Mutating a 66-residue minibinder against a ricin B lectin domain

The surface covered by the binder lay on a ricin B lectin domain-containing protein from Pseudomonadota. It combined a largely apolar helical stretch near the C terminus, flanked by acidic side chains, with an N-terminal strand and neighboring loops.

Target sequence: MSTQQKIIQWQLNTSFAIGVPDQISGSPLVLSKISGGRNAIWDVDLAKNVILLTASGNTLAIDFANGQAGNQVPLVLSPYNGTPTPTQQWSFLIKGGYITSLANTSLVIDVKSRVATDGQPIWGYTFNGSPAQQWKAYDPFAALALIENEAAEPA

Starting binder: DYEEDAKSFAAFMGITVDELKADSTLFRQFKEARSKFRQARSASDFDKAIAFAFRVKRDYRAQRAQ

Co-folded model of the target and the binder:
Amino acid sequence: MSTQQKIIQWQLNTSFAIGVPDQISGSPLVLSKISGGRNAIWDVDLAKNVILLTASGNTLAIDFANGQAGNQVPLVLSPYNGTPTPTQQWSFLIKGGYITSLANTSLVIDVKSRVATDGQPIWGYTFNGSPAQQWKAYDPFAALALIENEAAEPA
Amino acid sequence: DYEEDAKSFAAFMGITVDELKADSTLFRQFKEARSKFRQARSASDFDKAIAFAFRVKRDYRAQRAQ
């Protein structure tokens, strides 16, 4: 088995995860509330280093806009045919707690402006070690406990 | 992967892995939940898998609260 289903939780604000507003090519990566997380479940393929939207039937991968890795470049979904392009490849292991581009290892997944809002843009950004660049991947069962605790949390 | 999934499900249920493995009904429900997530291809499939897992936990708690 080469893929693992994950919810990829933002460490600066653990109520949010990586998501998309739509299940189509070109859809921007955005922060999404974990409790609404069906567009925030990813198949992580550690053998091919791709992150696939499970809801797309693994046909859409996390990529840089226009397939061009760079600082402050928005991340989007792009078509995946089973052979990744360099800008579709990411490592969770090169920098523990960060999601590093294999096209340019100075770039990581980052939340634009560090704002904890549903729909906040996610982009590639130069590594700086801040909590805004820190992510933790949970299998779906681990994520259920997070969802339940948020719903039960007192005001 | 299978063993990690069992640990995570047991933690979600608030029980140990040994307790999960010893309860044949609950272990079957764990396998069904796992299958639903692994076979899911749409947002609706995932919503159903999530709802199923919460139903299992709710029913388990109700049984033990008697």
């Amino acid at each position: 088995m080469s893929t693992q289903q994950k919810i990829i939780q933002w460490q600066l604000n653990t109520s949010f995860a990586i998501g998309v507003p739509d299940q189509i090519s070109g859809s921007p990566l955005v922060l999404s509330k974990i409790s609404g997380g069906r567009n925030a479940i990813w198949d992580v393929d550690l053998a091919k280093n791709v992150i696939l939207l499970t809801a797309s039937g693994n046909t859409l991968a996390i990529d840089f806009a226009n397939g061009q890795a760079g600082n402050q470049v928005p991340l989007v979904l792009s078509p995946y045919n089973g052979t990744p392009t360099p800008t579709q490849q990411w490592s969770f292991l090169i920098k523990g707690g960060y999601i590093t581009s294999l096209a340019n290892t100075s770039l990581v997944i980052d939340v634009k402006s560090r704002v904890a809002t549903d729909g906040q843009p996610i982009w590639g950004y130069t590594f700086n070690g801040s909590p805004a660049q820190q992510w933790k991947a949970y299998d779906p069962f681990a994520a259920l406990a997070l969802i339940e605790n948020e719903a039960a949390e007192p005001a | 992967d299978y063993e990690e999934d069992a640990k995570s499900f047991a933690a979600f249920m608030g029980i140990t892995v040994d307790e999960l493995k010893a309860d044949s009904t609950l272990f079957r429900q764990f396998k069904e939940a796992r299958s639903k997530f692994r076979q899911a291809r749409s947002a609706s499939d995932f919503d159903k898998a999530i709802a199923f897992a919460f139903r299992v936990k709710r029913d388990y708690r109700a049984q033990r609260a008697q």

The binder's first, third and fourth helices gathered around target Phe141 and Leu144, and its fourth helix also paired charges with target Arg38 and Glu148. All structures and outcomes here were computed, and none was tested experimentally. Each mutant was built on, and compared with, the best binder so far, called the baseline. Mutations always refer to the binder.

1. Within the binder, Asp5Ser, Phe9Tyr and Ala43Pro together increased predicted affinity for the target. In helix 1, Asp5 had placed a negative charge beside target Asp139. Ser5 formed a hydrogen bond there instead, while binder Ser8 lost its own. Tyr9 still lay against target Phe141, and Pro43 against target Arg38. Relief of charge repulsion was a plausible cause, although no mutation was tested alone. This mutant became the baseline.

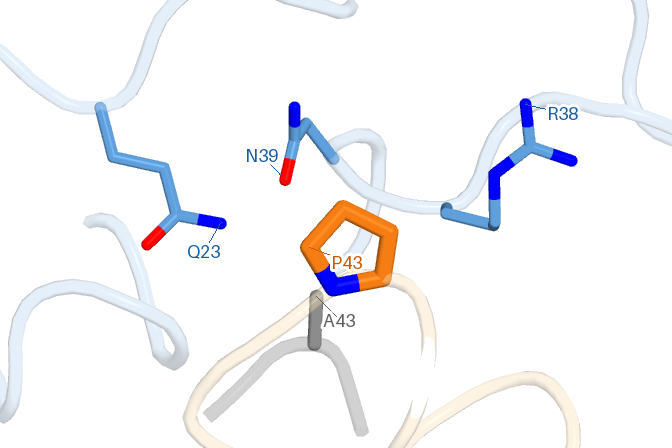
Ala43Pro near target Gln23, Arg38 and Asn39, with the old side chain gray, the new one orange and target residues blue. Dashes in these pictures mark polar contacts in a single prediction; the text counts only contacts that most of the models share.

2. With Arg34Ile, Ile50Arg and Lys57Tyr, the modelled interface was far worse than the baseline's. No reliable pose emerged, leaving only the old contacts as evidence. Arg34 had rested on target Phe141, Ile50 on target Leu144, and Lys57 had formed a salt bridge with target Glu148. Placing a charge on an apolar patch while removing a charge pair could have been doubly costly.

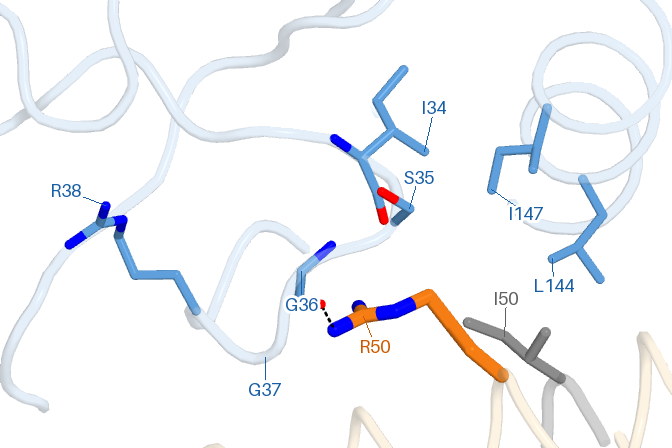
Ile50Arg near target Ile34, Leu144 and Ile147.

3. When the binder took on Phe46Thr, Ile50Pro and Phe54Gln, its predicted engagement was severely impaired. All three lay in helix 4. Thr46 only grazed a target loop, giving up Phe46's contacts with target Ile41, Thr54 and Ala55. Gln54 lost the packing against target Leu144, Ile147 and Glu148. Pro50 still reached target Leu144, but a mid-helix proline lacks a backbone hydrogen bond and may have distorted the helix.

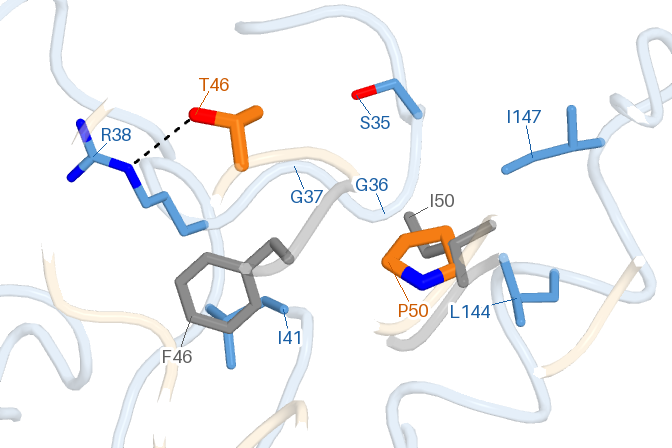
Phe46Thr and Ile50Pro near target Arg38, Ile41 and Leu144.

4. Predicted affinity after Asp1Ser, Arg41His and Lys57Ile stood far below the baseline's. The complex could not be placed with confidence. Asp1 had scarcely met the target, whereas Arg41, in a binder loop, had lain against target Gly57. As in mutant 2, the binder gave up the Lys57 charge that complemented target Glu148, a possible shared cause.

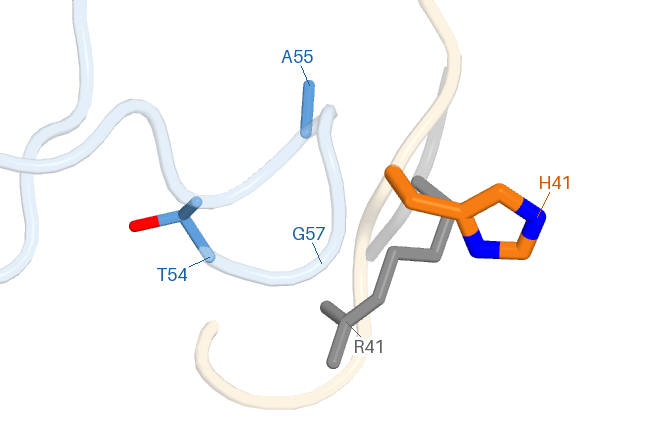
Arg41His near target Thr54, Ala55 and Gly57, with the mutant laid onto the earlier pose.

5. Three mutations were made: Ser5Arg, Asp47Gln and Ile50Trp. The predicted outcome for binding was a steep decline. Arg5 exchanged the hydrogen bond to target Asp139 for contact with target Phe141, and binder Glu4 came close to the like-charged target Asp139. Gln47, like Asp47, made only glancing contact. Trp50 reached target Ile7 and Ile147 as well as Leu144, but binder Phe37 and Phe46 each lost packing, suggesting that the bulky ring displaced its neighbors.

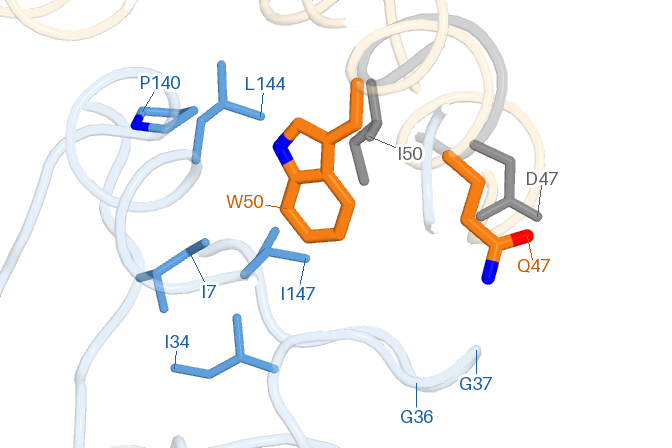
Ile50Trp and Asp47Gln near target Ile7, Gly37, Leu144 and Ile147.

6. The computed outcome of Glu4Asp, Ser5Lys and Tyr9His was a large loss of engagement. There was no dependable pose to inspect. In the baseline, Glu4 had paired with target Lys6, Ser5 had bonded to target Asp139, and Tyr9 had touched target Phe141. A shorter acid might have fallen short of the lysine, and histidine offered a smaller, more polar ring.

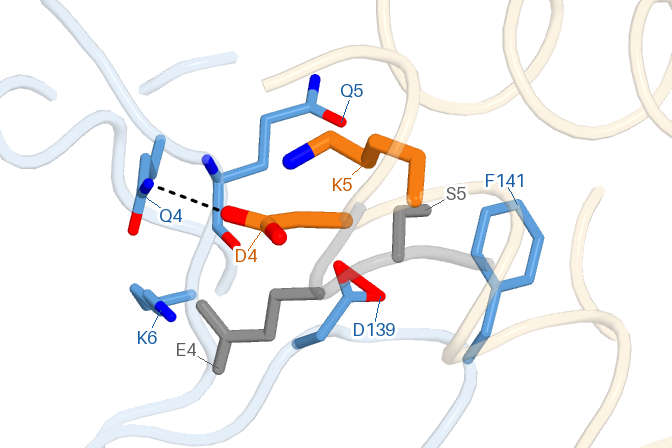
Ser5Lys and Glu4Asp near target Lys6, Asp139 and Phe141.

7. The Phe30Val and Ala33Phe mutations sharply decreased predicted affinity. Both original residues, in helix 3, had enclosed target Phe141, and the mutant found no convincing pose. Moving the large side chain one helical turn preserved apolar character but probably filled space that the target's ring needed.

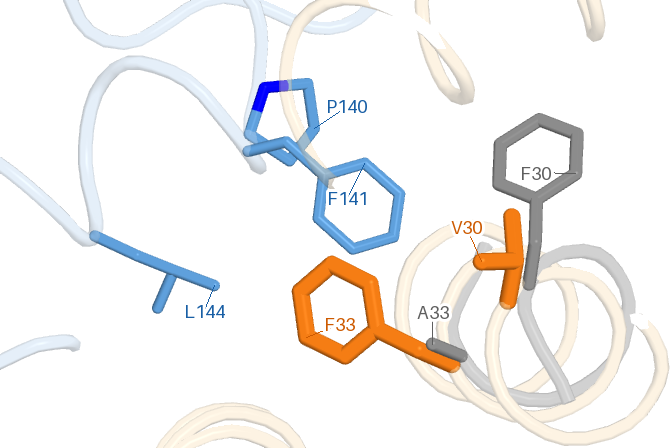
Ala33Phe and Phe30Val near target Pro140, Phe141 and Leu144.

8. The interface predicted for Glu4Phe, Phe37Trp and Arg41Tyr was much poorer than the baseline's. Its geometry was uncertain. Phe37 had fitted among target Ile41, Pro140 and Phe141, with its backbone hydrogen-bonded to target Gln5, and tryptophan may have been too large there. The mutant also surrendered Glu4's salt bridge to target Lys6 and replaced the arginine beside target Gly57.

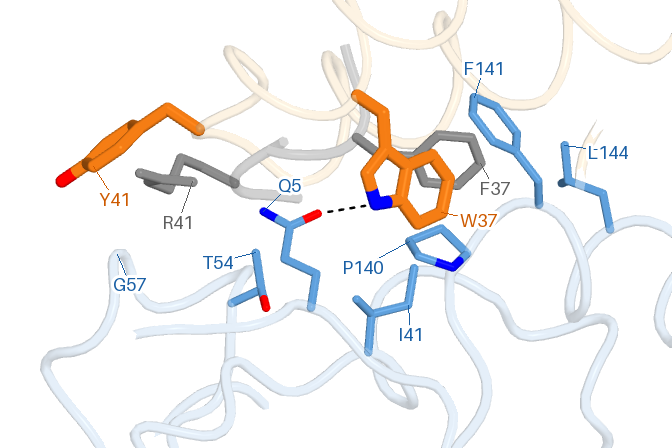
Phe37Trp and Arg41Tyr near target Gln5, Ile41, Gly57 and Phe141.

9. Once the binder carried Ser5Lys, Arg38Ala and Arg41Lys, its expected engagement was greatly weakened. Lys5 lay against target Asp139 and Phe141 without forming a salt bridge, so a nearby opposite charge did not guarantee pairing. Position 38 remained marginal, and Lys41 lost contact with target Gly57. The backbone bond from binder Phe37 to target Gln5 also disappeared, hinting at a wider shift.

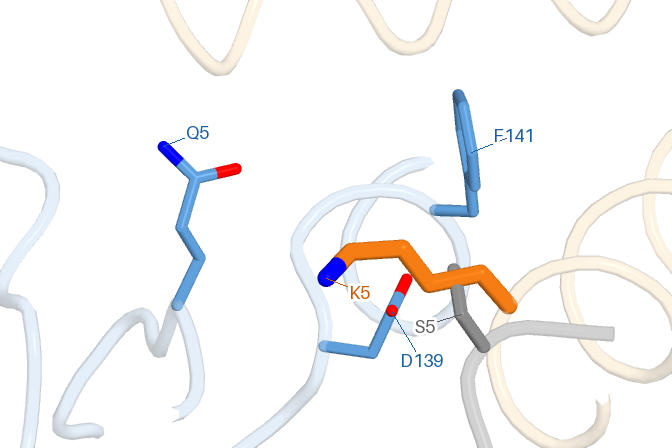
Ser5Lys near target Gln5, Asp139 and Phe141.

10. After Lys21Arg, Ala40Ile and Phe46Gln, predicted affinity stood far above the baseline's. Phe46 had packed against target Arg38, Ile41, Thr54 and Ala55. Gln46 instead hydrogen-bonded to the backbone of target Ile34, Arg38 and Ala40, while staying against target Ile41. An amide can both donate and accept hydrogen bonds, and glutamine's reach may explain why it satisfied this loop when the shorter Thr46 had not. Ile40 settled onto target Ala55, which Ala40 had only brushed, and position 21 remained outside the interface. The gain could not be assigned to one mutation, and all three entered the baseline.

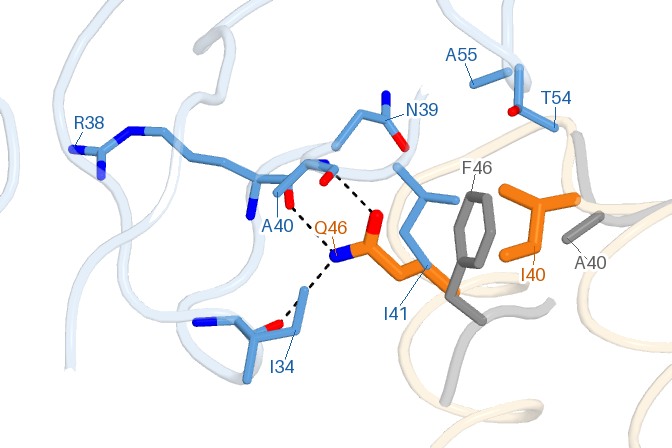
Phe46Gln and Ala40Ile near target Ile34, Arg38, Ala40 and Ala55.

11. The binder next received Phe37Tyr, Arg38Met and Arg41Gln. Predicted binding declined steeply. Tyr37 kept its apolar neighbors but lost the backbone bond to target Gln5, while Met38 was as peripheral as Arg38. In the current baseline, Arg41 bonded through its own backbone to target Gln23 and also to the backbone of target Thr54. Gln41 did neither, so the loss of these polar anchors offered a likely explanation.

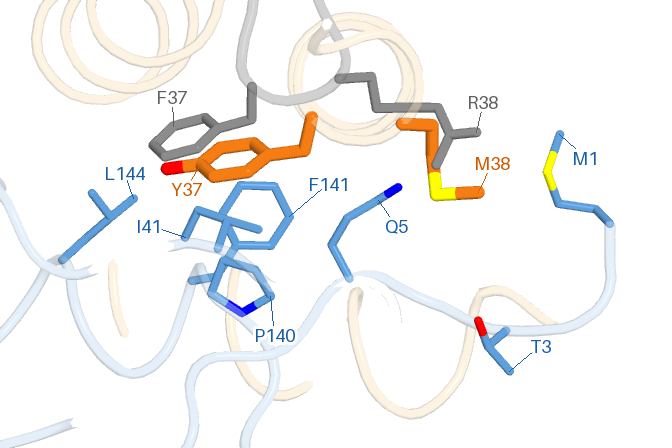
Phe37Tyr and Arg38Met near target Gln5, Ile41, Pro140 and Phe141.

12. The predicted result of Phe12Lys, Phe37Ser and Ser42Ile was a major loss of engagement. No trustworthy arrangement was found. Ser42 had been peripheral, but Phe12 had covered target Phe141, Leu144 and Ala145, and Phe37 had adjoined the same patch. Replacing both rings with polar side chains probably dismantled the hydrophobic center of the interface.

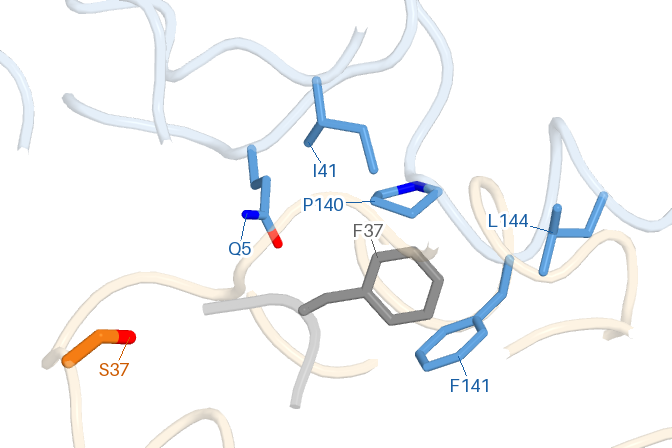
Phe37Ser near target Ile41, Pro140 and Phe141, with the mutant laid onto the earlier pose.

13. Together, Arg41Gln, Asp47Leu and Ile50Phe lowered predicted affinity. Gln41 kept the bond to target Gln23 but lost the contacts with target Thr54 and Gly57. Leu47, like Asp47 in the baseline, had no stable partner. Phe50 retained target Leu144 and traded target Ile34 for Ile147. As with Trp50, a larger ring may have fitted less well than isoleucine.

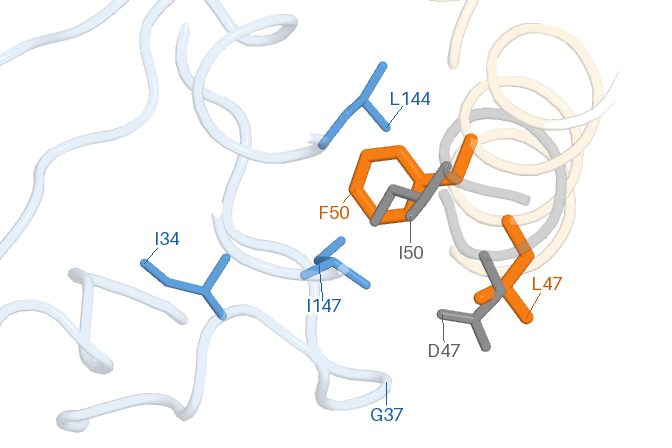
Ile50Phe and Asp47Leu near target Ile34, Gly37, Leu144 and Ile147.

14. For Ile40Ala, Pro43Ala and Phe54Arg, the computed interface was worse than the baseline's. Ala40 withdrew from target Ala55, Ala43 touched target Arg38 rather than Asn39, and binder Arg41 lost its bond to target Thr54. Arg54 gave up packing against target Leu144 to pair with target Glu148, but binder Arg61 lost its bridge to that glutamate. The new salt bridge thus appeared merely to replace an old one.

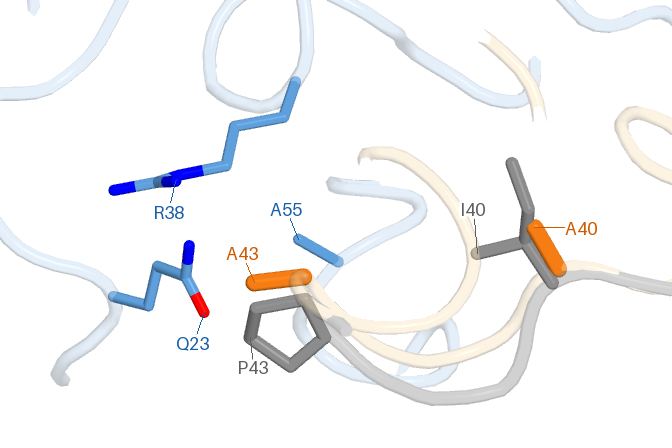
Pro43Ala and Ile40Ala near target Gln23, Arg38 and Ala55, with the old binder laid onto the new pose.

15. With Ala11Pro, Arg34Ile and Lys36Leu in the binder, modelled engagement was badly impaired. Ile34 touched target Phe141 as Arg34 had, and positions 11 and 36 stayed off the target, so direct contacts explained little. Binder Phe30 did lose target Phe141, and proline within helix 1 may have disturbed the fold around that ring.

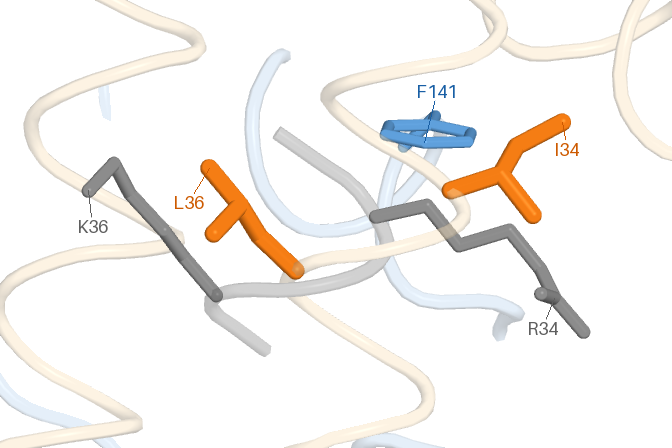
Arg34Ile and Lys36Leu near target Phe141.

16. Predicted affinity after Ile40Val and Asp47Leu stood above the baseline's. Val40 touched target Ala55 more lightly than Ile40 had, while binder Arg41 gained packing there. Leu47 met target Ser35, where Asp47 had made no lasting contact. Because Leu47 had also appeared in the poorer mutant 13, any benefit was either outweighed there or dependent on its neighbors. Both mutations were retained.

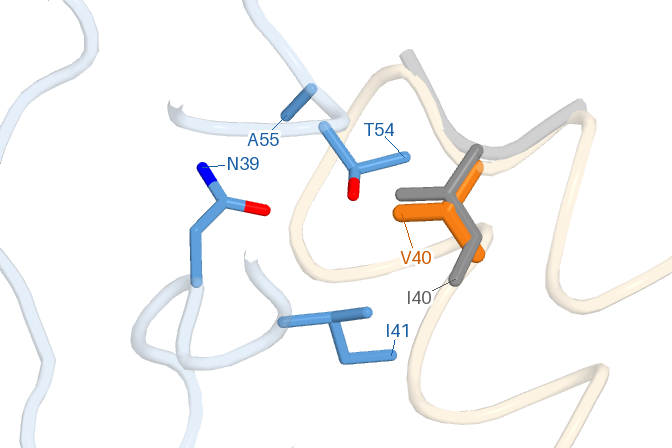
Ile40Val near target Asn39, Ile41, Thr54 and Ala55.

Mutant 16 was the best design overall, with a confidently modelled interface and predicted binding far better than that of the starting binder. It carried Asp5Ser, Phe9Tyr, Lys21Arg, Ala40Val, Ala43Pro, Phe46Gln and Asp47Leu.

Final binder: DYEESAKSYAAFMGITVDELRADSTLFRQFKEARSKFRQVRSPSDQLKAIAFAFRVKRDYRAQRAQ

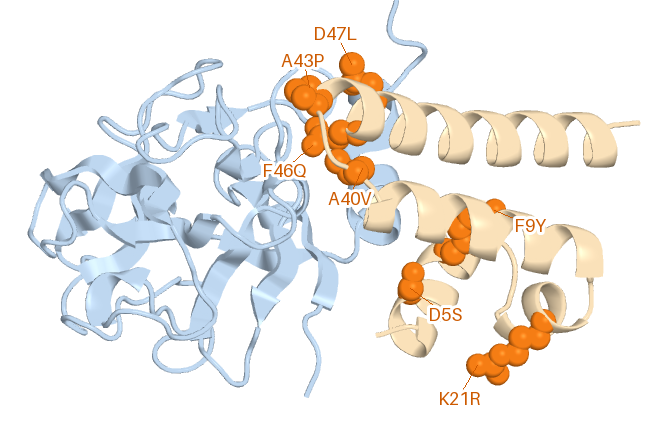
The final complex, with the target pale blue, the binder pale orange and side chains that differ from the start as orange spheres.

The predictions favored a closely fitted apolar center around target Phe141 and Leu144: aromatic rings at binder positions 9, 12, 30, 37 and 54, a small Ala33 and a moderately sized Ile50. Beside it, they favored polar groups that reached the target's loop backbone, namely Gln46 and Arg41, with Val40, Pro43 and Leu47 nearby. Binder Lys57 and Arg61 supplied positive charge for target Glu148, as Arg58 did for target Glu153. Near target Asp139, a small neutral residue at binder position 5 was preferred, although Ser5 made no steady contact in the final model.

The predictions disfavored mid-helix prolines, larger side chains at binder positions 33, 37 and 50, polar replacements in the apolar center, and substitution of Arg41 or Lys57. Because every mutant combined mutations, these preferences remained inferences about individual positions.